# Designing a nanobody against a YHS domain protein

The target is a YHS domain protein from an Anaerolineales bacterium: MSQLNLANNLAVHGYDVVAYFDNTPKVGDPVLSVEHGGAVYYFANADNKQRFEANPAQFVPAYGGWCAYAMSEGKQFDIDPRSFKIVNGRLHLFYDGVGGRTIDFWNESEVDRIKKAEAVWQNN

The starting nanobody, numbered sequentially rather than by an antibody scheme: QVQLVESGGGLVQAGGSLRLSCAASGSVSTIISTGWYRQAPGKERELVAAIFPGLDLTYYADSVKGRFTISRDNAKNTVYLQMNSLKPEDTAVYYCAATSSIGLKDYWGQGTQVTVSS

Predicted starting complex, target first:
């Protein structure tokens, strides 16, 4: 089983991982793509693609693109690409579905959740 | 494939109690979350309470905190919503919804009517 949250090798449901750092999730264009670390990333424009190519590690989502809250509990949940937070310079993504928004639970205990999620991810 | 069946709705006087049940069948071991939603006439459907069995986590909307309790009976694959101190504003069709880990698909029950008379 892949450690990354991918759909047919596509990361983040095709959203532009660089755009999050401008605080605006944007759907990427399939013709503007980069393969990195076994995942395909789409970008909304050529500048974002170039920024990613220059330093992919800066922009890849934390915890393989799995929900950060669920990762703190040792589980892998898919995410809503519009539910995000930049934490310590890294893109964090969250489940948003019939159970509610896990970003809200994350925000209630963020420091503890970061420690738990980091510990779980490093032991993967 | 998950099927959800709600029961336990009905007519109750304000201040009374009801317990809703959401019985799950099929691939029940794949359920990662179960939520209770309600929709009052002329209003949008809203999440009332949710439970994530693998995370030991429950959620409640502010309007029901302290009055409603969500719980799960693993042996029966059933999620309950205990509704106490009911108000006329709680009148709605209540829906059970669950997400399966397989494909992250959502499943919905048919709904059960709760009517709270003043």
């Amino acid at each position: 089983m892949s450690q990354l949250n991918l759909a047919n090798n596509l990361a983040v449901h095709g959203y532009d991982v660089v755009a999050y750092f401008d605080n605006t999730p944007k759907v990427g264009d399939p013709v503007l793509s980069v393969e990195h670390g076994g995942a395909v990333y789409y970008f909304a424009n050529a500048d974002n693609k170039q920024r990613f190519e220059a330093n992919p590690a800066q922009f890849v989502p934390a915890y393989g693109g799995w929900c950060a809250y669920a990762m703190s509990e040792g589980k892998q949940f898919d995410i809503d690409p519009r539910s995000f937070k930049i934490v310590n310079g890294r893109l964090h993504l969250f489940y948003d579905g019939v159970g509610g928004r896990t970003i809200d639970f994350w925000n209630e205990s963020e420091v503890d959740r970061i420690k738990k999620a980091e510990a779980v991810w490093q032991n993967n | 494939q998950v099927q959800l069946v709600e029961s336990g709705g009905g007519l109750v006087q304000a201040g009374g109690s009801l317990r809703l049940s959401c019985a799950a069948s099929g691939s029940v071991s794949t359920i990662i979350s179960t939520g209770w939603y309600r929709q009052a006439p002329g209003k949008e459907r809203e999440l009332v309470a949710a439970i994530f069995p693998g995370l030991d986590l429950t959620y409640y909307a502010d309007s029901v905190k302290g009055r409603f309790t969500i719980s799960r009976d693993n042996a029966k694959n059933t999620v309950y919503l205990q509704m106490n101190s009911l108000k006329p504003e709680d009148t709605a069709v209540y829906y059970c919804a669950a997400t399966s880990s397989i494909g992250l698909k959502d499943y919905w029950g048919q709904g059960t009517q709760v009517t709270v008379s003043s």

All structures and effects on binding described here come from computer prediction, not from laboratory measurement.

1. Does G35N, in the binder's CDR1, do anything to binding at all? Yes, it is predicted to weaken it. G35 only grazes target V98, and with asparagine there the design has no reliable pose. The spot may lack room for a side chain. The starting design remains the parent sequence, the best so far and the basis for new swaps.

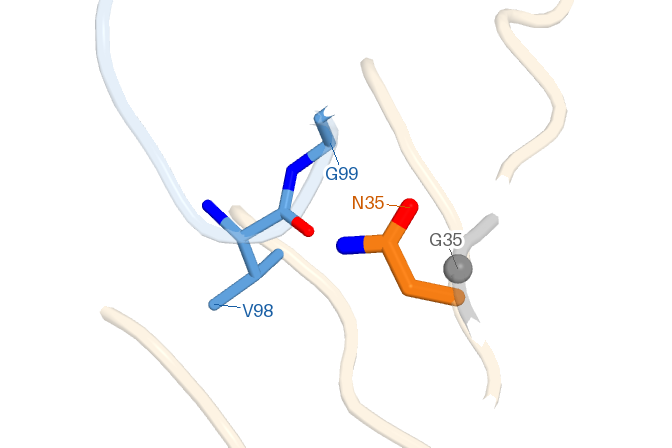
G35N beside target V98 and G99, with the old residue in gray, the new one in orange and target residues in blue. These views use one predicted model apiece and draw its polar contacts as dashes; the discussion ignores those that don't recur across predictions.

2. Does L55F, in CDR2, give a binder at least as good as the parent sequence? No, its predicted binding falls short, so leucine stays. L55 nestles among target Y69, E73, K75 and F77, whereas the phenylalanine design cannot be placed with confidence. Both residues are hydrophobic, which suggests that a rigid, flat ring is the wrong shape here.

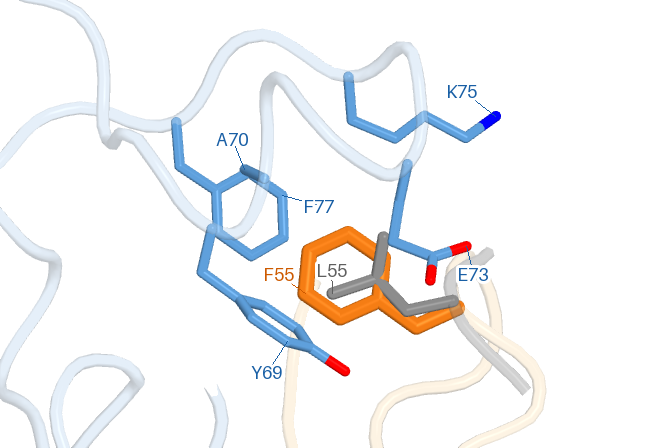
L55F among target Y69, A70, E73, K75 and F77.

3. After S33R, in CDR1, does the binder attach better than before? No, it is expected to attach less well, and the swap is dropped. S33 hydrogen-bonds to target Y95, but no dependable complex emerges with arginine. Its long, positively charged side chain is probably a poor substitute for a short hydroxyl contact.

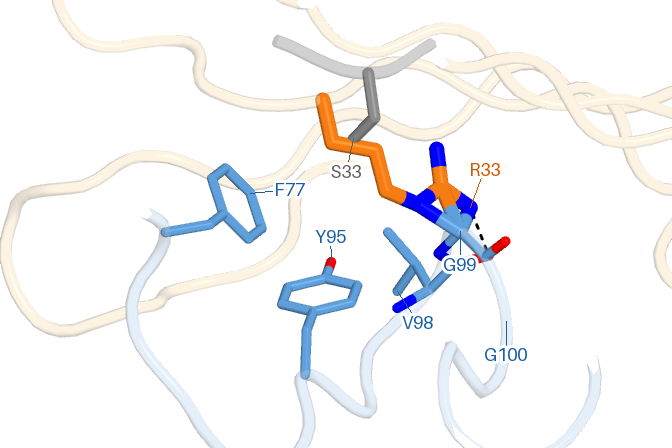
S33R with target F77, Y95, V98, G99 and G100.

4. Will F52W, in CDR2, let the binder engage the target more strongly? No, about as strongly in the prediction. Tryptophan keeps phenylalanine's contacts with target Y95 and G99, reaches F77 and hydrogen-bonds to the G99 backbone. Binder L104 also gains contact with target F77, and binder W108 with target V98. However, binder S33 loses its hydrogen bond to target Y95, and binder L55 its contact with target K75. Gains and losses seem to cancel, and F52 stays.

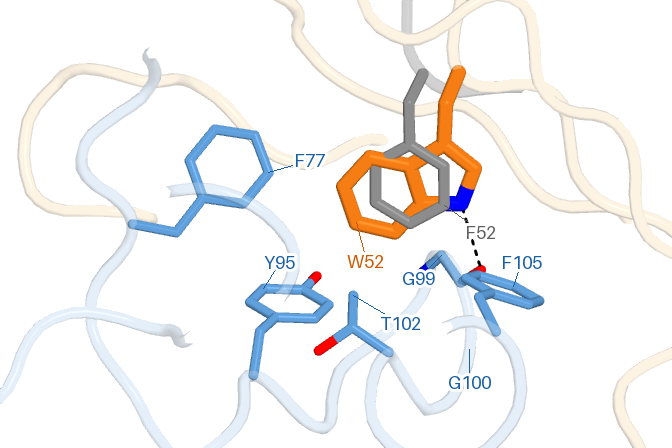
F52W with target F77, Y95, G99 and F105.

5. Does G54W, in CDR2, improve the fit at the interface? No, modelled binding worsens, and the swap is set aside. G54 just brushes target K75, and the tryptophan design finds no convincing position. Going from the smallest residue to the largest likely adds more bulk than this site accepts.

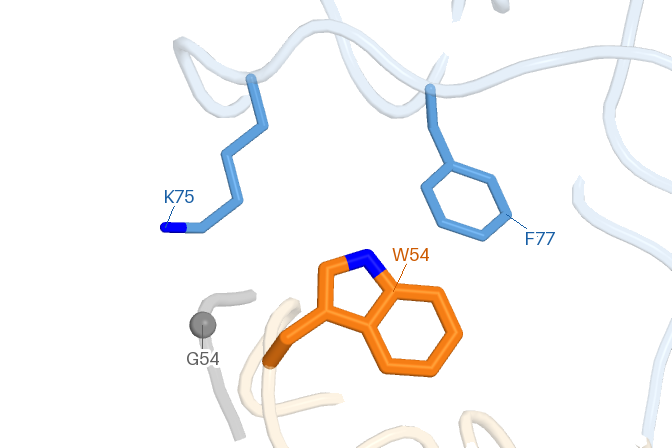
G54W next to target K75 and F77.

6. Is A97P, at the base of CDR3, a swap you would regret ordering? Probably, since computed binding gets worse. A97 rests against target V98, while proline leaves the pose uncertain. Proline restricts the backbone and lacks an amide hydrogen, so it may distort the strand that supports this contact. Alanine is retained.

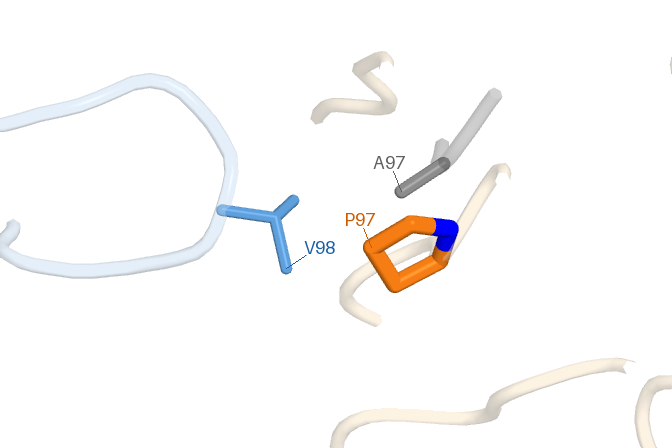
A97P beside target V98.

7. Does S33Y make any difference to binding? Yes, the prediction is weaker, so the parent sequence stands. Tyrosine has a hydroxyl, like the serine that bonds to target Y95, yet this design yields no trustworthy pose. The ring presumably carries that hydroxyl too far out and crowds the nearby target loop.

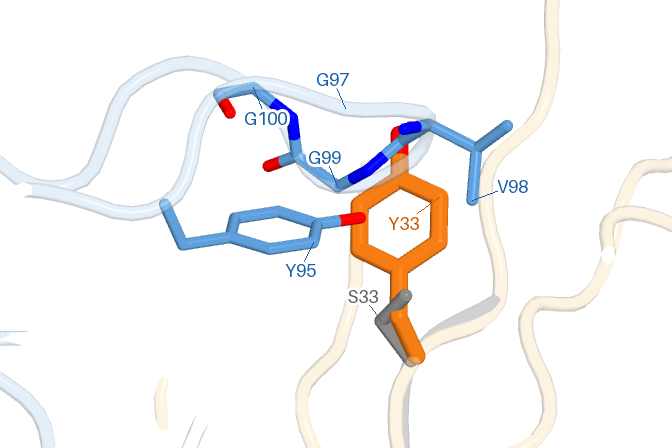
S33Y laid onto the earlier design's pose, with target Y95 and G97 through G100.

8. Does the L55R design at least match the parent sequence? No, it is predicted to bind less well and is discarded. Arginine could in principle pair with target E73, but no clear docking arrangement appears. Leucine also touches target Y69, K75 and F77, so the site may favor a compact nonpolar group over a charged partner.

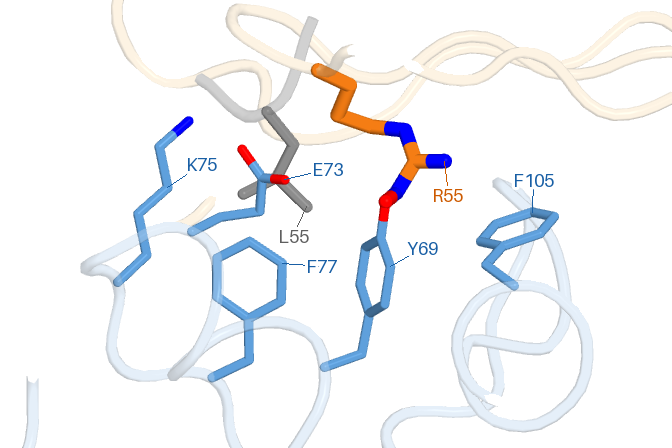
L55R among target Y69, E73, K75, F77 and F105.

9. With L55K instead, does the binder hold the target better? No, its expected hold is weaker, and L55 again stays. Leucine's packing gives way to an unresolved pose. Although target E73 and K75 are charged, their side chains have hydrocarbon stems, and these may join the neighboring rings in a greasy patch that suits lysine's charged tip poorly.

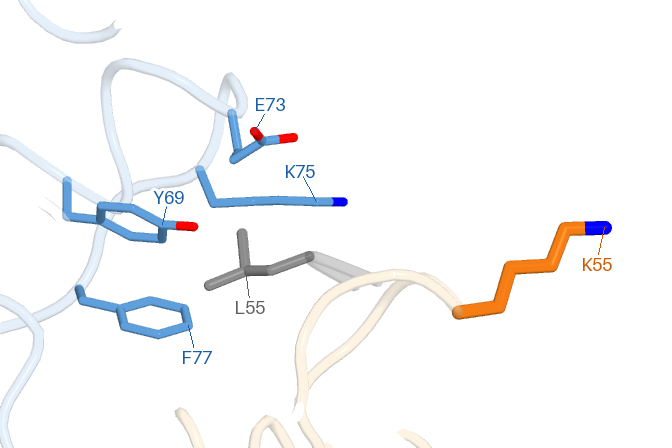
L55K laid onto the earlier design's pose, with target Y69, E73, K75 and F77.

10. Will G35W make the binder engage more strongly? No, less strongly as modelled, so glycine is kept. A large ring might have extended glycine's faint contact with target V98, but the design cannot be reliably positioned. With both a polar amide and an aromatic ring faring worse, limited space is a plausible cause.

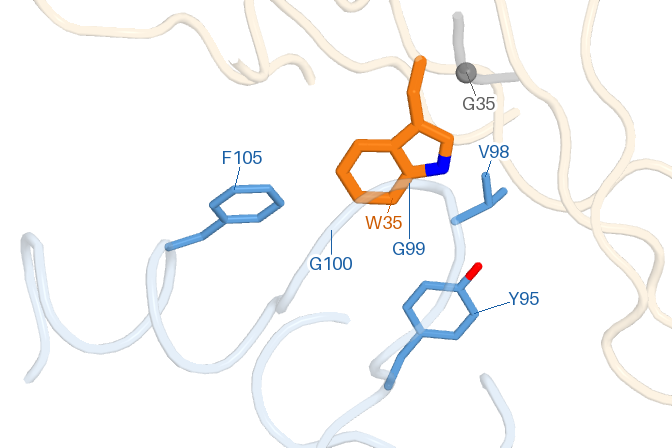
G35W with target Y95, V98, G99, G100 and F105.

11. Does D106N, in CDR3, make the two surfaces more complementary? Yes, predicted binding improves greatly, and this design becomes the parent sequence. Both residues lie against target V98, and the contact changes occur elsewhere. Binder S33 gains a hydrogen bond to the target V98 backbone, and framework residue L47 meets target G99. Binder Y37 stops packing against target V98 and moves its hydrogen bond from that residue's backbone to G99's. Asparagine is close to aspartate in size but neutral, so the benefit may come from removing a charge beside a hydrophobic valine.

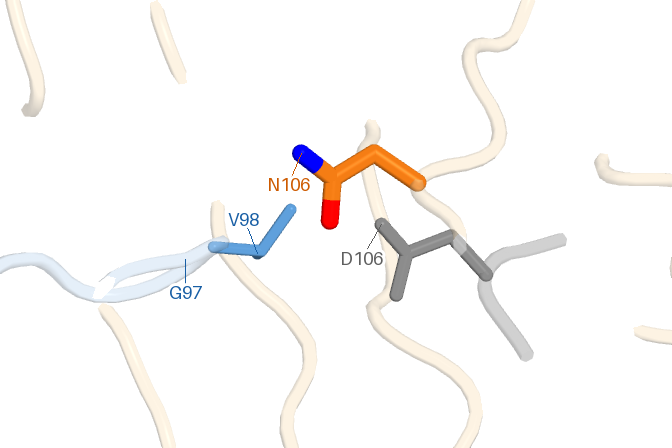
D106N beside target G97 and V98.

12. Would you be sorry to have ordered S33N? Probably, because predicted binding gets far worse, and the swap is not kept. In the parent sequence, serine hydrogen-bonds to both target Y95 and the V98 backbone. The asparagine design has no credible pose, so being polar and fairly small is not enough. Its amide may not match the bonding partners available.

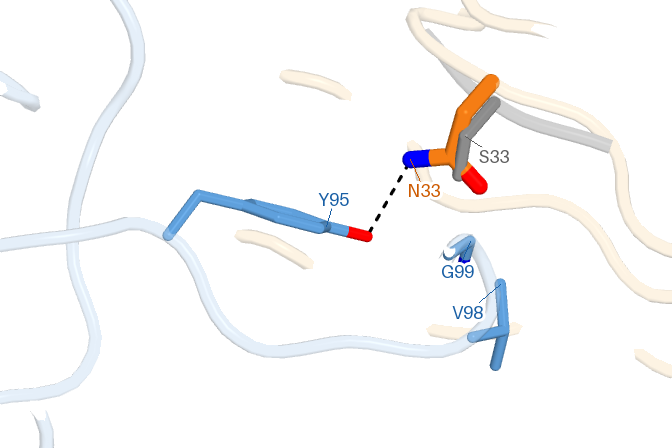
S33N with target Y95, V98 and G99.

13. Does I32L, in CDR1, affect binding at all? Not really, it is computed to be neutral. Isoleucine touches target F77 and Y95, while leucine keeps only F77. Binder L55 also loses contact with target Y69, and binder L104 with target Y95. These losses carry no evident cost, perhaps because a similar hydrophobic group still covers F77. The parent sequence keeps I32.

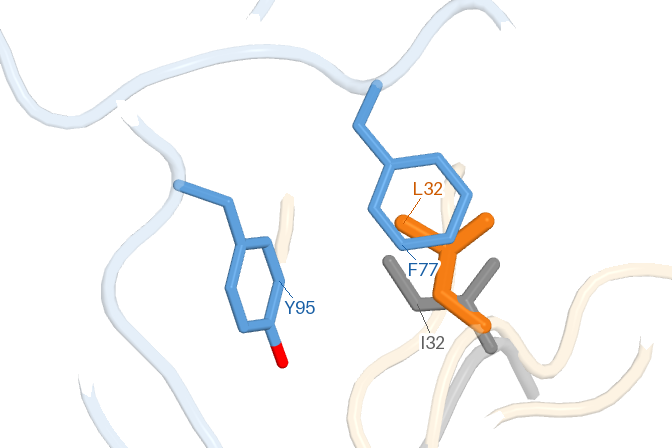
I32L next to target F77 and Y95.

14. Does L104Y, in CDR3, clear the bar set by the parent sequence? No, its modelled binding falls far short, so leucine remains. L104 lies against target D78, I79 and Y95. Tyrosine adds a hydrogen bond to the D78 backbone but loses I79. The contacts that arrived with D106N also revert: binder S33 loses its bond to the target V98 backbone, binder L47 leaves target G99, and binder Y37 returns from G99 to V98. The larger ring may shift how the binder sits, at a cost the new bond cannot repay.

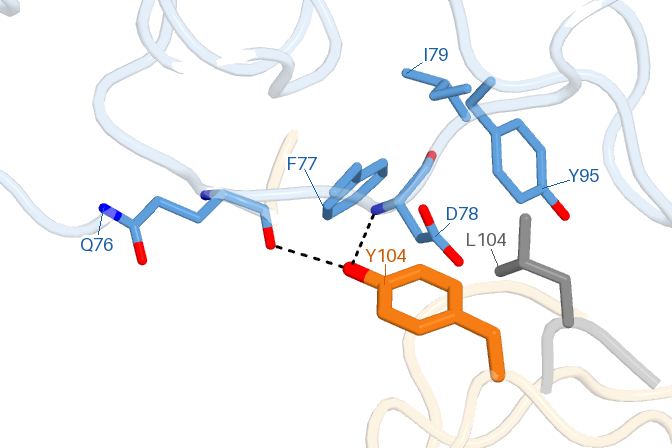
L104Y with target Q76, F77, D78, I79 and Y95.

15. After S33D, does the binder attach better than before? Yes, it is predicted to attach better, and the swap joins D106N in the parent sequence. Aspartate keeps serine's hydrogen bonds to target Y95 and the V98 backbone, adds one to the G99 backbone, and presses against these residues. Binder Y37 shifts its bond from target G99 to the V98 backbone and packs there, while the backbone of binder D56 bonds to target E73. Binder T99 loses contact with target V98, and binder L104 with target Y95. A short carboxylate accepts hydrogen bonds through both oxygens, which may suit the loop's backbone NH groups. Asparagine replaces one oxygen with a donor, and arginine and tyrosine are much larger.

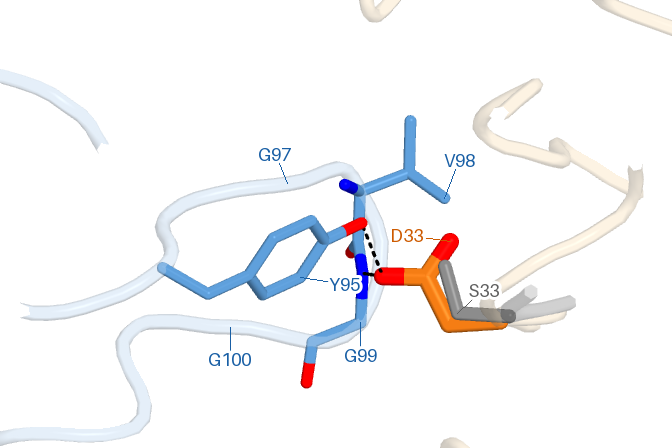
S33D with target Y95 and G97 through G100.

16. Will D56G, in CDR2, strengthen the binder's grip? No, the computed grip is weaker, so aspartate stays. The D56 backbone hydrogen-bonds to target E73, while glycine makes no consistent contact. Binder D33 also loses its bond and packing with target V98, although binder L104 regains target Y95. Since D56 bonds through its backbone, glycine may act by loosening the loop.

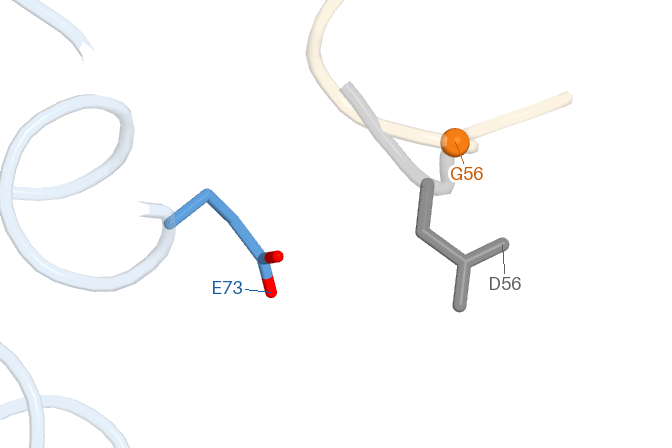
D56G near target E73.

17. Does G54A improve the fit against the target? Yes, predicted binding improves, and the swap is carried forward. Where glycine only skimmed target K75, alanine rests on target F77. The gain comes despite lost hydrogen bonds between binder D33 and the target V98 backbone, and between the binder D56 backbone and target E73. A methyl group seems to fill a gap too small for tryptophan, and may also steady the loop.

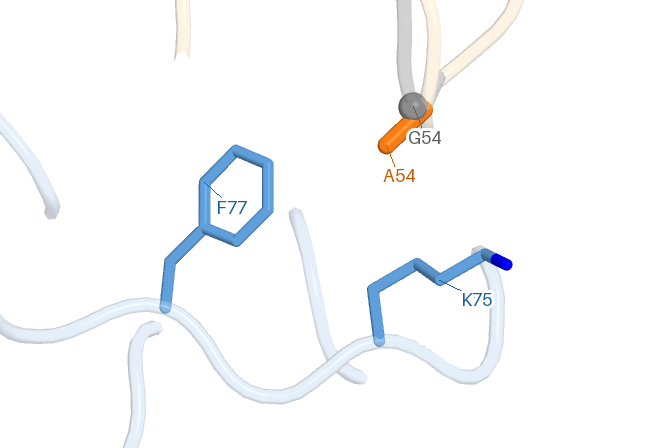
G54A next to target K75 and F77.

The best design overall carries S33D/G54A/D106N and is predicted to bind far better than the start, with a confidently modelled interface: QVQLVESGGGLVQAGGSLRLSCAASGSVSTIIDTGWYRQAPGKERELVAAIFPALDLTYYADSVKGRFTISRDNAKNTVYLQMNSLKPEDTAVYYCAATSSIGLKNYWGQGTQVTVSS

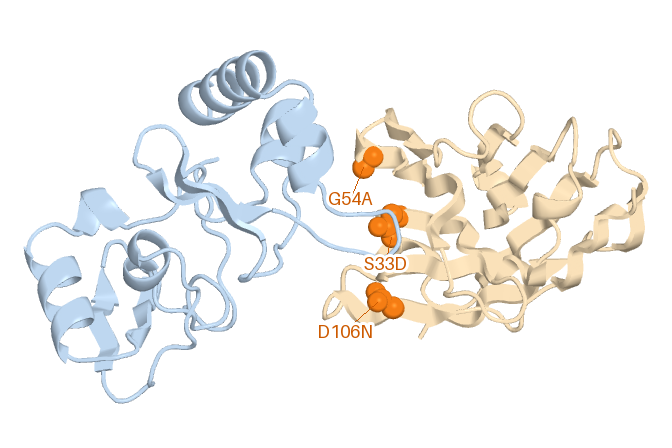
The whole final complex, with the target in pale blue, the binder in pale orange and the side chains of S33D/G54A/D106N as orange spheres.

What does this target want from a binder? Around target Y95 and the G97 to G99 loop, the predictions favor well-placed hydrogen-bonding groups. Binder D33 supplies a short acceptor for Y95 and the G99 backbone, while binder Y37 and T99 bond to the V98 backbone, with T99 also bonding to Y95. Small binder residues A50 and A97 sit against this loop, and neutral asparagine is strongly preferred to aspartate at binder position 106.

Elsewhere, the predictions favor hydrophobic side chains of suitable size. Binder L55 fits among target Y69, A70, E73, K75 and F77, and binder A54 and I32 cover F77. Binder F52, L57 and Y59 meet target F105, and binder L104 lies on target D78 and Y95. Leucine at 32 and tryptophan at 52 are tolerated without gain. In the binder, the predictions argue against a ring or positive charge at 55, added bulk at 35, tryptophan at 54, glycine at 56, proline at 97, tyrosine at 104, and arginine, tyrosine or asparagine at 33.